Designing a nanobody against TsaE, one step at a time

How does a protein grip a surface where acidic and basic side chains lie beside hydrophobic ones? Covering the hydrophobic groups is favorable, but nearby charges may lose their water and need new partners. This site on TsaE, a tRNA threonylcarbamoyladenosine biosynthesis protein from Bacteroidota, poses that problem across helices and adjoining loops.

Target sequence: MEITIKSLDTIHEAAKEFIKGMGKGKVFAFYGKMGAGKTTFIKALCEVLGVEDVITSPTFSLINEYTDGQGNPIYHFDFYRIKKLEEVYDMGYEDYFYSGCLCLLEWPELIEGILPEDVVKITIEEQADGTRKLVCS

Starting nanobody: QVQLQESGGGLVQAGGSLRLSCKASGISFPPLAMTWYRQAPGKERELVALILRNGRTHTVDSVKGRFTISRDNVQNTVYLEMNNLKPEDTAVYYCNALWYGEPDDYWGQGTQVTVSS

The predicted pose of the binder on its target:
């Protein structure tokens, strides 16, 4: 799947298209440079799913838990500041990745070796015209 | 079968107003999002406005302040209030609804809006 985010006023429509393409996927790993729009897109996605909580990147806490509009948990991770894989083991990541609940991962590069086999990898890249392109692999 | 039926389109002079309606039938639980799109002749279909299940709305800049999306959950109907209409608003307007867990979203047949100058 490939989605273009033309501007902030269309980001929720892009999130709607993402939901249509999610299939049975539960763990989504978001790749992209700082400022590419990962957190902004994840916020829009959660809002479409009915999350009422304040949605921010959990850079220091590693994880935020939200509740969607149907009462299901959504787990939002940010691995930007980890230095060792032991920090991820210490948080008990398996309880989240194998929970059957939606997991949205920012900065997954240091944890590639522990991503579940069925992880969906998403790349967000800023284009020359300022739009963002979101590509699933 | 889920069906979306648009109504309320027509011919109106510039500066006028229309209220579009989209009634959903064949499914009883609320969608994640209901969306109005429009397509002018020779152009791609474009987003106009979106309303989320929690009532939050998003409207594109070109119609912000002129168009308002709203919803009546009792009647299973979404509305588009269109004010200060301009000739460039001329298009077929389509209602769209997305439910979580469904393989695809659902589309209405469209309703024509024509704004004369």
């Amino acid at each position: 799947m490939e989605i273009t985010i033309k501007s902030l006023d269309t980001i929720h429509e892009a999130a709607k298209e993402f939901i249509k393409g999610m299939g049975k996927g539960k763990v989504f790993a978001f790749y992209g440079k700082m400022g590419a729009g990962k957190t902004t897109f994840i916020k829009a996605l959660c809002e479409v799913l009915g999350v009422e909580d304040v949605i921010t990147s959990p850079t220091f806490s590693l994880i935020n838990e939200y509740t969607d509009g149907q009462g299901n948990p959504i787990y939002h991770f940010d691995f930007y500041r980890i230095k060792k894989l032991e920090e991820v083991y210490d948080m008990g990541y398996e309880d989240y990745f194998y929970s059957g609940c939606l997991c949205l991962l920012e900065w997954p590069e240091l944890i590639e070796g522990i991503l579940p086999e069925d992880v969906v990898k998403i790349t967000i890249e800023e284009q020359a015209d300022g739009t963002r392109k979101l590509v699933c692999s | 079968q889920v069906q979306l039926q648009e109504s309320g389109g027509g011919l109106v002079q510039a500066g006028g107003s229309l209220r579009l309606s989209c009634k959903a039938s064949g499914i009883s639980f609320p969608p994640l999002a209901m969306t109005w799109y429009r397509q002018a002749p020779g152009k791609e279909r474009e987003l106009v406005a979106l309303i989320l299940r929690n009532g939050r709305t998003h409207t594109v800049d070109s119609v912000k302040g002129r168009f308002t999306i709203s919803r009546d959950n009792v009647q299973n109907t979404v509305y588009l209030e269109m004010n200060n209409l301009k000739p460039e608003d001329t298009a077929v307007y389509y209602c769209n609804a997305l439910w979580y867990g469904e393989p695809d979203d659902y589309w209405g047949q469209g309703t024509q809006v024509t704004v004369s100058s």

Every structure and binding outcome here is a computer prediction, not a measurement. Numbering runs sequentially along each chain, without an antibody scheme. Each step mutates the reference, the best nanobody so far. Initially that is the starting sequence, which has no reliable modelled pose.

What does N54T do in CDR2? Result: predicted affinity rises, and this becomes the reference. A defined pose appears, with Thr54 against the target's loop residue Gly50. Threonine's compact, branched side chain may suit this exposed backbone better than asparagine's amide.

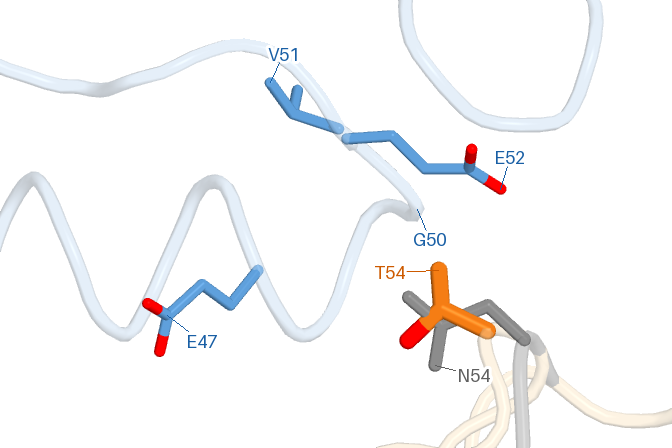
N54T near target Glu47, Gly50, Val51 and Glu52, with the old side chain gray, the new one orange and target residues blue. Throughout, dashed lines are the polar contacts of just the one model drawn; the discussion ignores those that don't recur across predictions.

What follows from L52S + T54N in CDR2 with D105W in CDR3? Result: predicted affinity falls sharply, and the pose becomes uncertain. In the reference, Leu52 rests on target Glu47 and Val48, Thr54 meets target Gly50, and Asp105 forms a salt bridge with target Lys20. Losing any of these could be responsible.

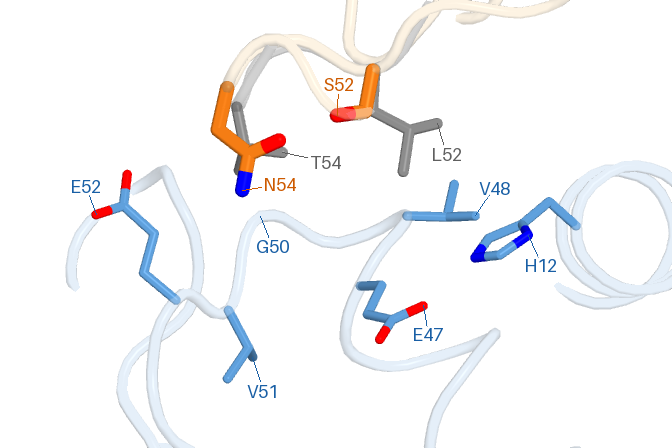
T54N and L52S, laid onto the earlier pose, near target His12, Glu47, Val48 and Gly50 to Glu52.

And D105S by itself? Result: predicted affinity again falls steeply, leaving no dependable pose. Serine cannot replace the charge that binder Asp105 offers target Lys20. That pairing apparently outweighs any repulsion from the target's nearby Glu17.

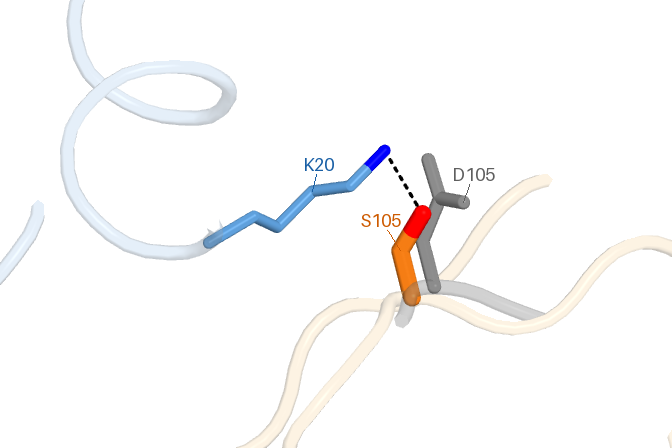
D105S beside target Lys20.

How does A33M in CDR1 fare? Result: predicted affinity rises greatly, giving a new reference. Ala33 touches only Lys16 on the target, whereas Met33 also reaches His12 and Val48, probably filling space between helices. Binder Asp105 gains a salt bridge to that lysine, while binder Thr35 loses its hydrogen bond to it.

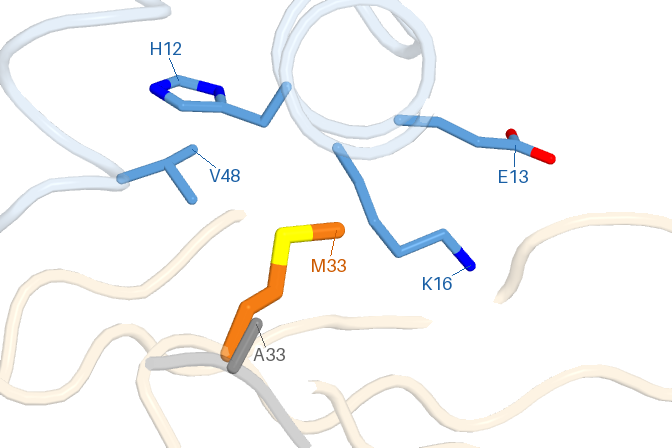
A33M among target His12, Glu13, Lys16 and Val48.

What about G101S in CDR3? Result: predicted affinity falls. Neither side chain holds a lasting target contact, and binder Asp61 gains a backbone hydrogen bond to target Asp9. The contacts do not explain the loss.

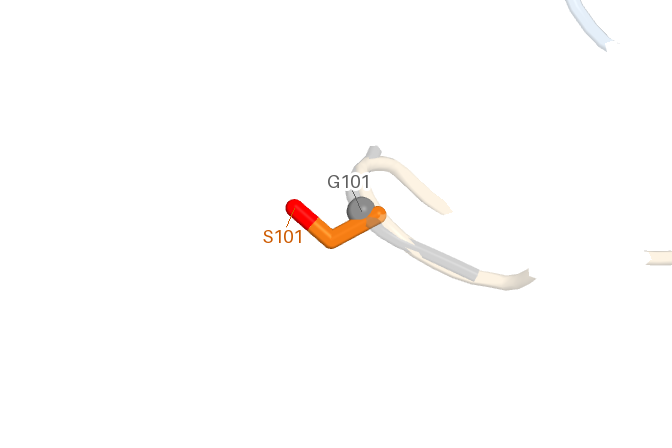
G101S, with no target residue close enough to draw.

Where do T54K + H58L in CDR2 and N96Y in CDR3 lead? Result: to a large fall in predicted affinity. Lys54 forms a salt bridge with target Glu52 but leaves Gly50, and Leu58 newly contacts target Asp9. Tyr96 lies against target Lys16 without Asn96's hydrogen bond. Meanwhile binder Met33 loses target His12 and Val48, and binder Leu98 loses target Ile19. The new contacts seem not to repay the disrupted packing.

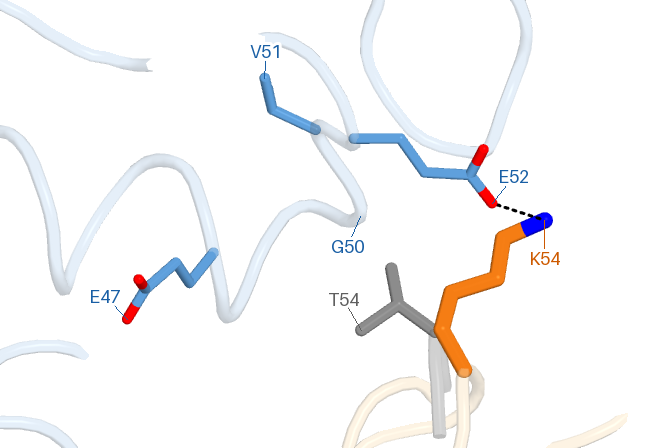
T54K near target Glu47, Gly50, Val51 and Glu52.

What happens with L32Y + L50I + N96T, one in each CDR? Result: predicted affinity falls a long way, and no convincing pose remains. In the reference, Leu32 grazes target Val48 and Leu49, Leu50 sits on target His12, and Asn96 hydrogen-bonds to target Lys16. Added bulk, altered branching or a shorter polar reach could each be at fault.

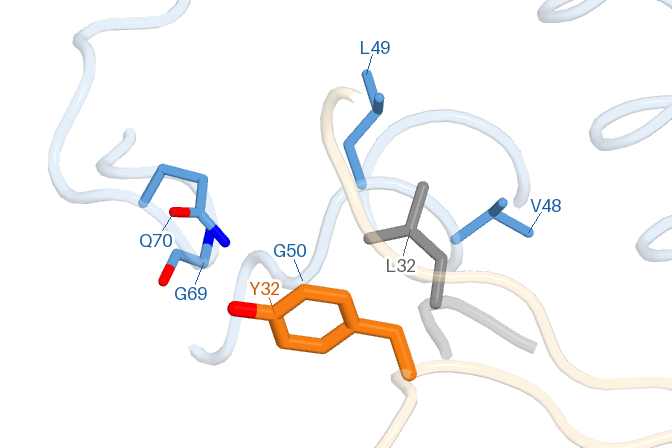
L32Y near target Val48, Leu49, Gly50, Gly69 and Gln70.

What comes of R53L in CDR2 with G101S + P103R in CDR3? Result: predicted affinity rises, and all three enter the reference. Leu53 gives up arginine's faint contact with target Gly69 and Gln70, and Ser101 stays clear. Arg103 brushes target Ile19, Lys20 and Gly23, where proline brushed only Lys20. Binder Tyr100 gains target Leu49, but other contacts go, including framework Tyr37's hydrogen bond to target Lys16. Since G101S alone was unfavorable, its companions or the combination presumably account for the gain.

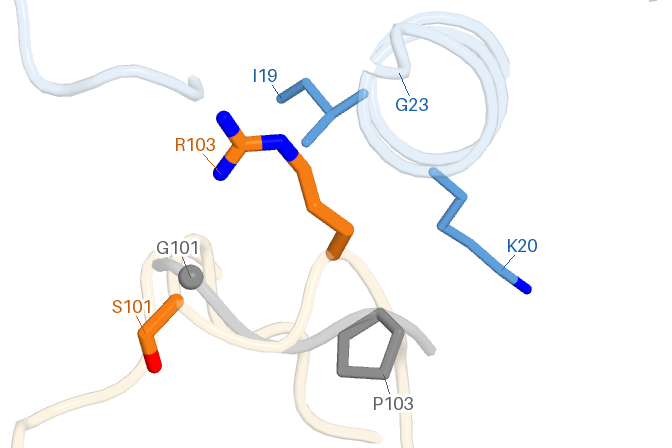
P103R and G101S, with target Ile19, Lys20 and Gly23.

How do T54G + R56F in CDR2 and D104I in CDR3 compare? Result: predicted affinity falls heavily. Gly54 loses target Gly50 and only skims Glu52. Phe56 lies on target His12 instead of Glu47, and Ile104 drops the salt bridge to target Lys20. Weaker packing and lost charges are both plausible causes.

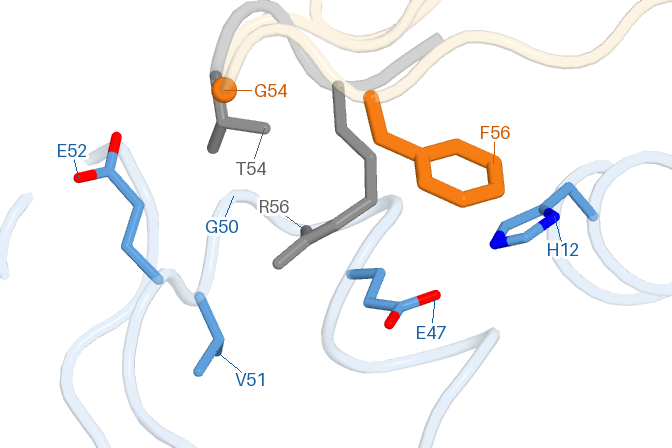
T54G and R56F near target His12, Glu47 and Gly50 to Glu52.

What does D104R do alone? Result: predicted affinity is essentially unchanged, and the reference stays. The salt bridge to target Lys20 gives way to a glancing contact. Since even reversing the charge is tolerated, this bridge appears dispensable, which points toward the CDR2 mutations in the previous step.

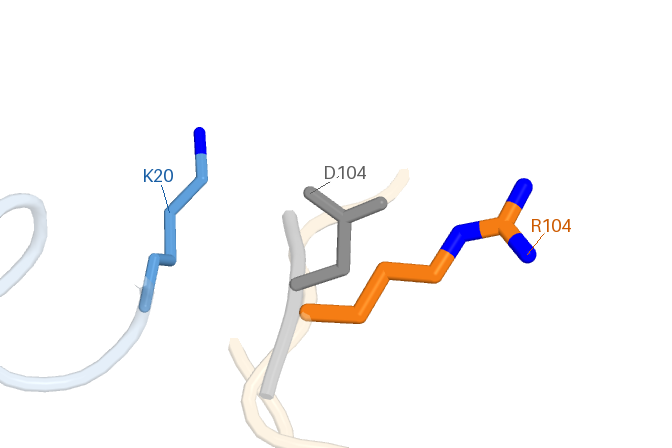
D104R beside target Lys20.

And D104E? Result: predicted affinity holds level, so Asp104 remains. Glutamate keeps the charge but hardly meets target Lys20. A salt bridge in a model need not contribute much, perhaps because water serves the charges equally well.

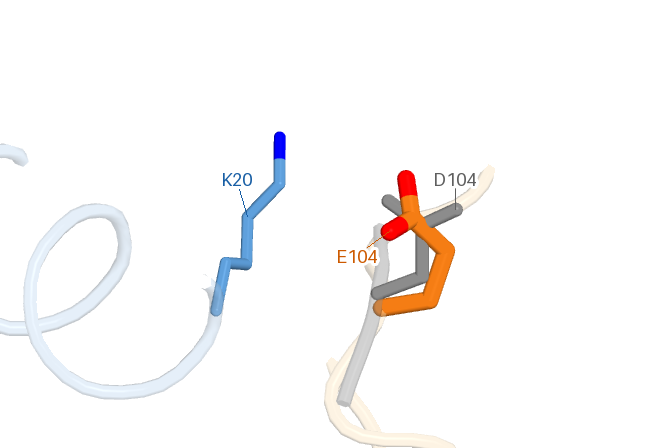
D104E beside target Lys20.

What is the effect of R56Y in CDR2 with N96Q + L98G in CDR3? Result: a steep fall in predicted affinity, with no settled pose. The mutations replace Arg56, which meets target Glu47, along with Asn96 and Leu98, which hydrogen-bond to and lie against target Lys16. Disturbing both sides of that lysine may be costly, though no mutation is isolated.

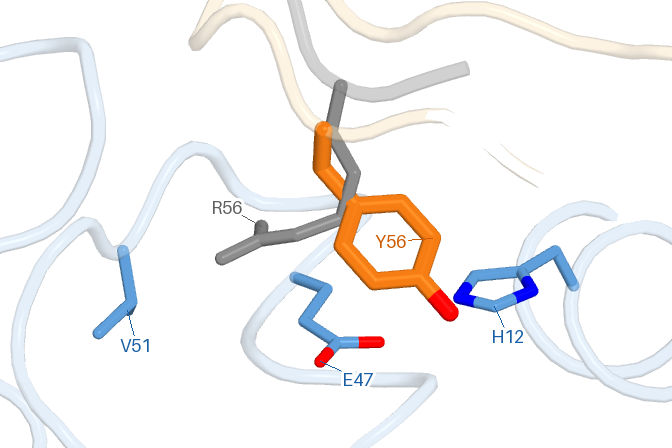
R56Y near target His12, Glu47 and Val51.

What about L50I + R56P in CDR2 with Y100H in CDR3? Result: predicted affinity falls. Ile50, like leucine, only brushes target His12, and now Asp9 too. Pro56 loses target Glu47. Tyr100 covered target Ile19 and Leu49, while the smaller, more polar His100 just grazes Leu49. Those two losses are the likelier causes.

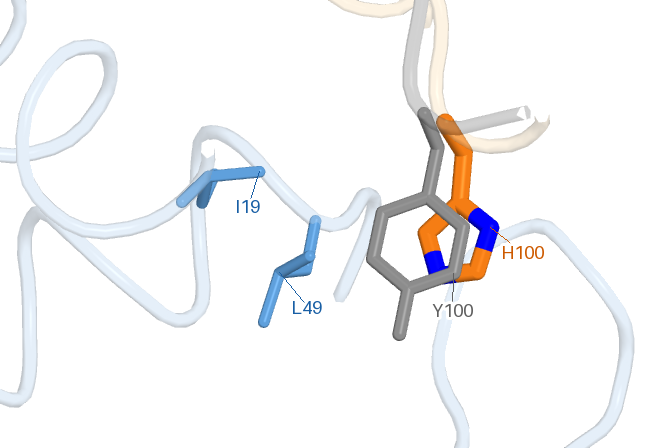
Y100H beside target Ile19 and Leu49.

How does L50I behave alongside D104N + D105G in CDR3? Result: predicted affinity falls markedly. Ile50 sits more firmly on target His12, but Asn104 loses its bridge to target Lys20, and Gly105 abandons both Lys16 and Lys20. Given the single mutations at 104 and 105, losing Asp105 is the leading explanation.

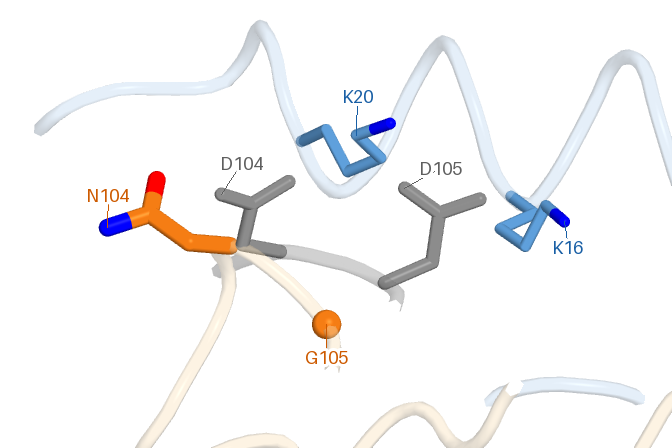
D105G and D104N near target Lys16 and Lys20.

What does M33I do in CDR1? Result: predicted affinity falls. Ile33 keeps target Lys16 and Val48 but misses His12, and binder Asp105 packs less against that lysine. Binder Tyr37 and Leu98 regain contacts without making up the difference. With alanine also inferior, methionine's length and flexibility seem to matter beyond hydrophobicity.

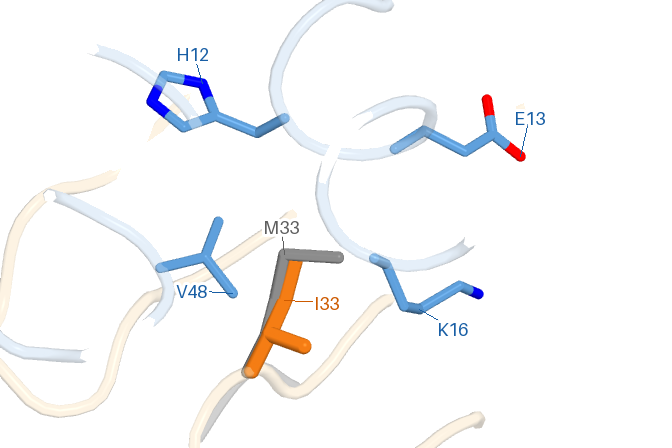
M33I among target His12, Glu13, Lys16 and Val48.

And F29E, also in CDR1? Result: predicted affinity rises, and Glu29 joins the reference. Phe29 has no stable target contact, and glutamate only lightly touches target Gln70. So small a contact hardly explains the gain; an effect on loop shape or overall charge is possible.

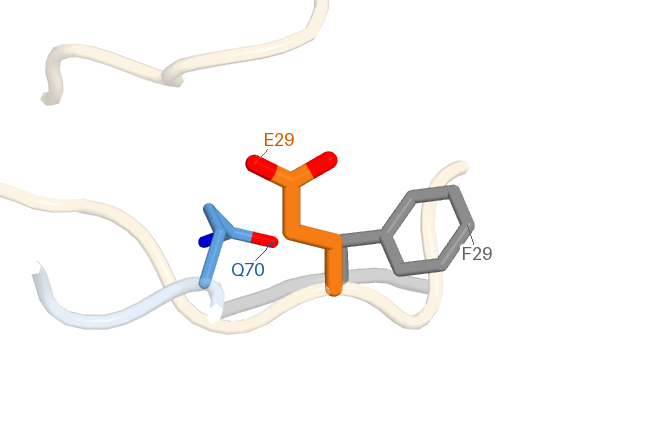
F29E beside target Gln70.

Where does E29Q in CDR1 with T54E + R56Y in CDR2 lead? Result: predicted affinity falls. Gln29 loses the touch on target Gln70. Glu54 keeps threonine's contacts but puts negative charge beside target Glu52. Tyr56 moves to target His12, giving up the salt bridge that Arg56 now makes with Glu47. A more negative CDR2 probably suits this acidic patch poorly.

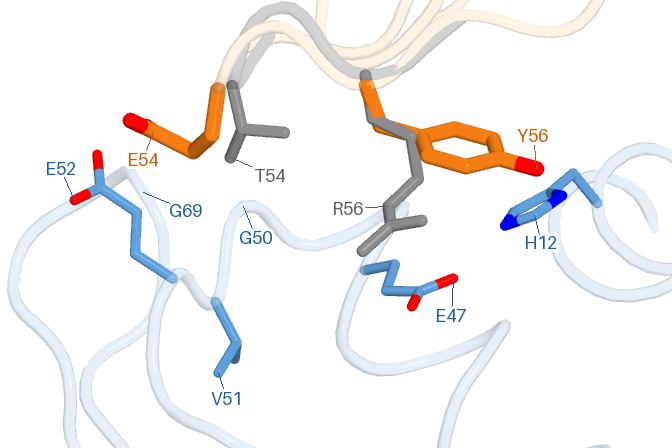
T54E and R56Y near target His12, Glu47, Gly50 to Glu52 and Gly69.

What follows from L32Y in CDR1 with N96Q + D105Q in CDR3? Result: predicted affinity falls sharply, and the model finds no trustworthy pose. The mutations alter Leu32, now seated on target Val48 and Leu49, and both polar partners of target Lys16. Neutralizing Asp105 could suffice, judging from D105S, but the others may contribute.

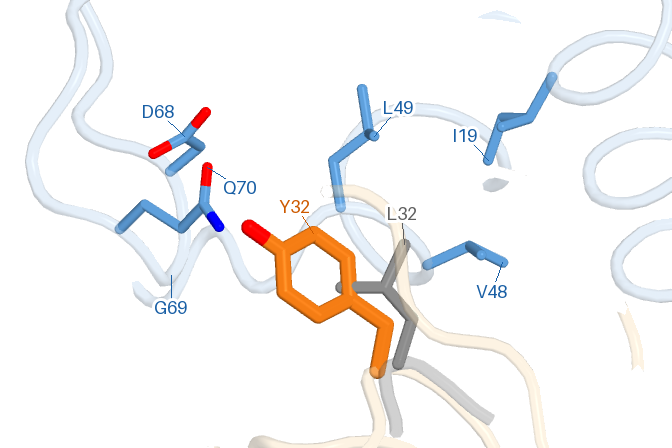
L32Y near target Ile19, Val48, Leu49 and Asp68 to Gln70.

The best design overall carries F29E + A33M + R53L + N54T + G101S + P103R. Its predicted affinity is far above the start's, and its modelled interface is confident.

Final nanobody: QVQLQESGGGLVQAGGSLRLSCKASGISEPPLMMTWYRQAPGKERELVALILLTGRTHTVDSVKGRFTISRDNVQNTVYLEMNNLKPEDTAVYYCNALWYSERDDYWGQGTQVTVSS

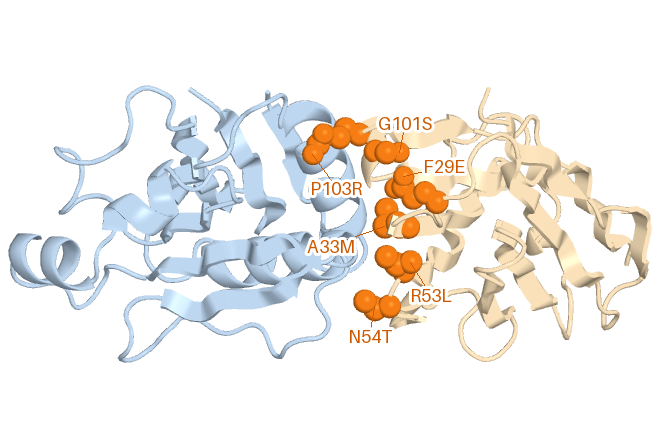
The final complex, with the target pale blue, the binder pale orange and side chains differing from the start as orange spheres.

So what does this target want? The predictions favor a long, flexible hydrophobic side chain at binder position 33, where methionine spans target His12, Lys16 and Val48. They favor aspartate at 105, pairing with target Lys16 and Lys20, and threonine over asparagine at 54, against the target's Gly50 loop. Glutamate at 29 also helps, for unclear reasons.

Evidence from combined mutations is less direct, but supports keeping the binder's Asn96 and Leu98 around target Lys16, Arg56 opposite target Glu47, and Leu32, Leu52 and Tyr100 over target Val48 and Leu49. In the final model, binder Tyr37 and His58 also hydrogen-bond to target Glu13 and Asp9, respectively, though neither is tested alone.

The predictions argue against shortening residue 33, neutralizing residue 105 and, more tentatively, bringing negative charge toward the target's Glu47 and Glu52. Position 104 accepts either charge, so a salt bridge alone is no proof that a residue matters.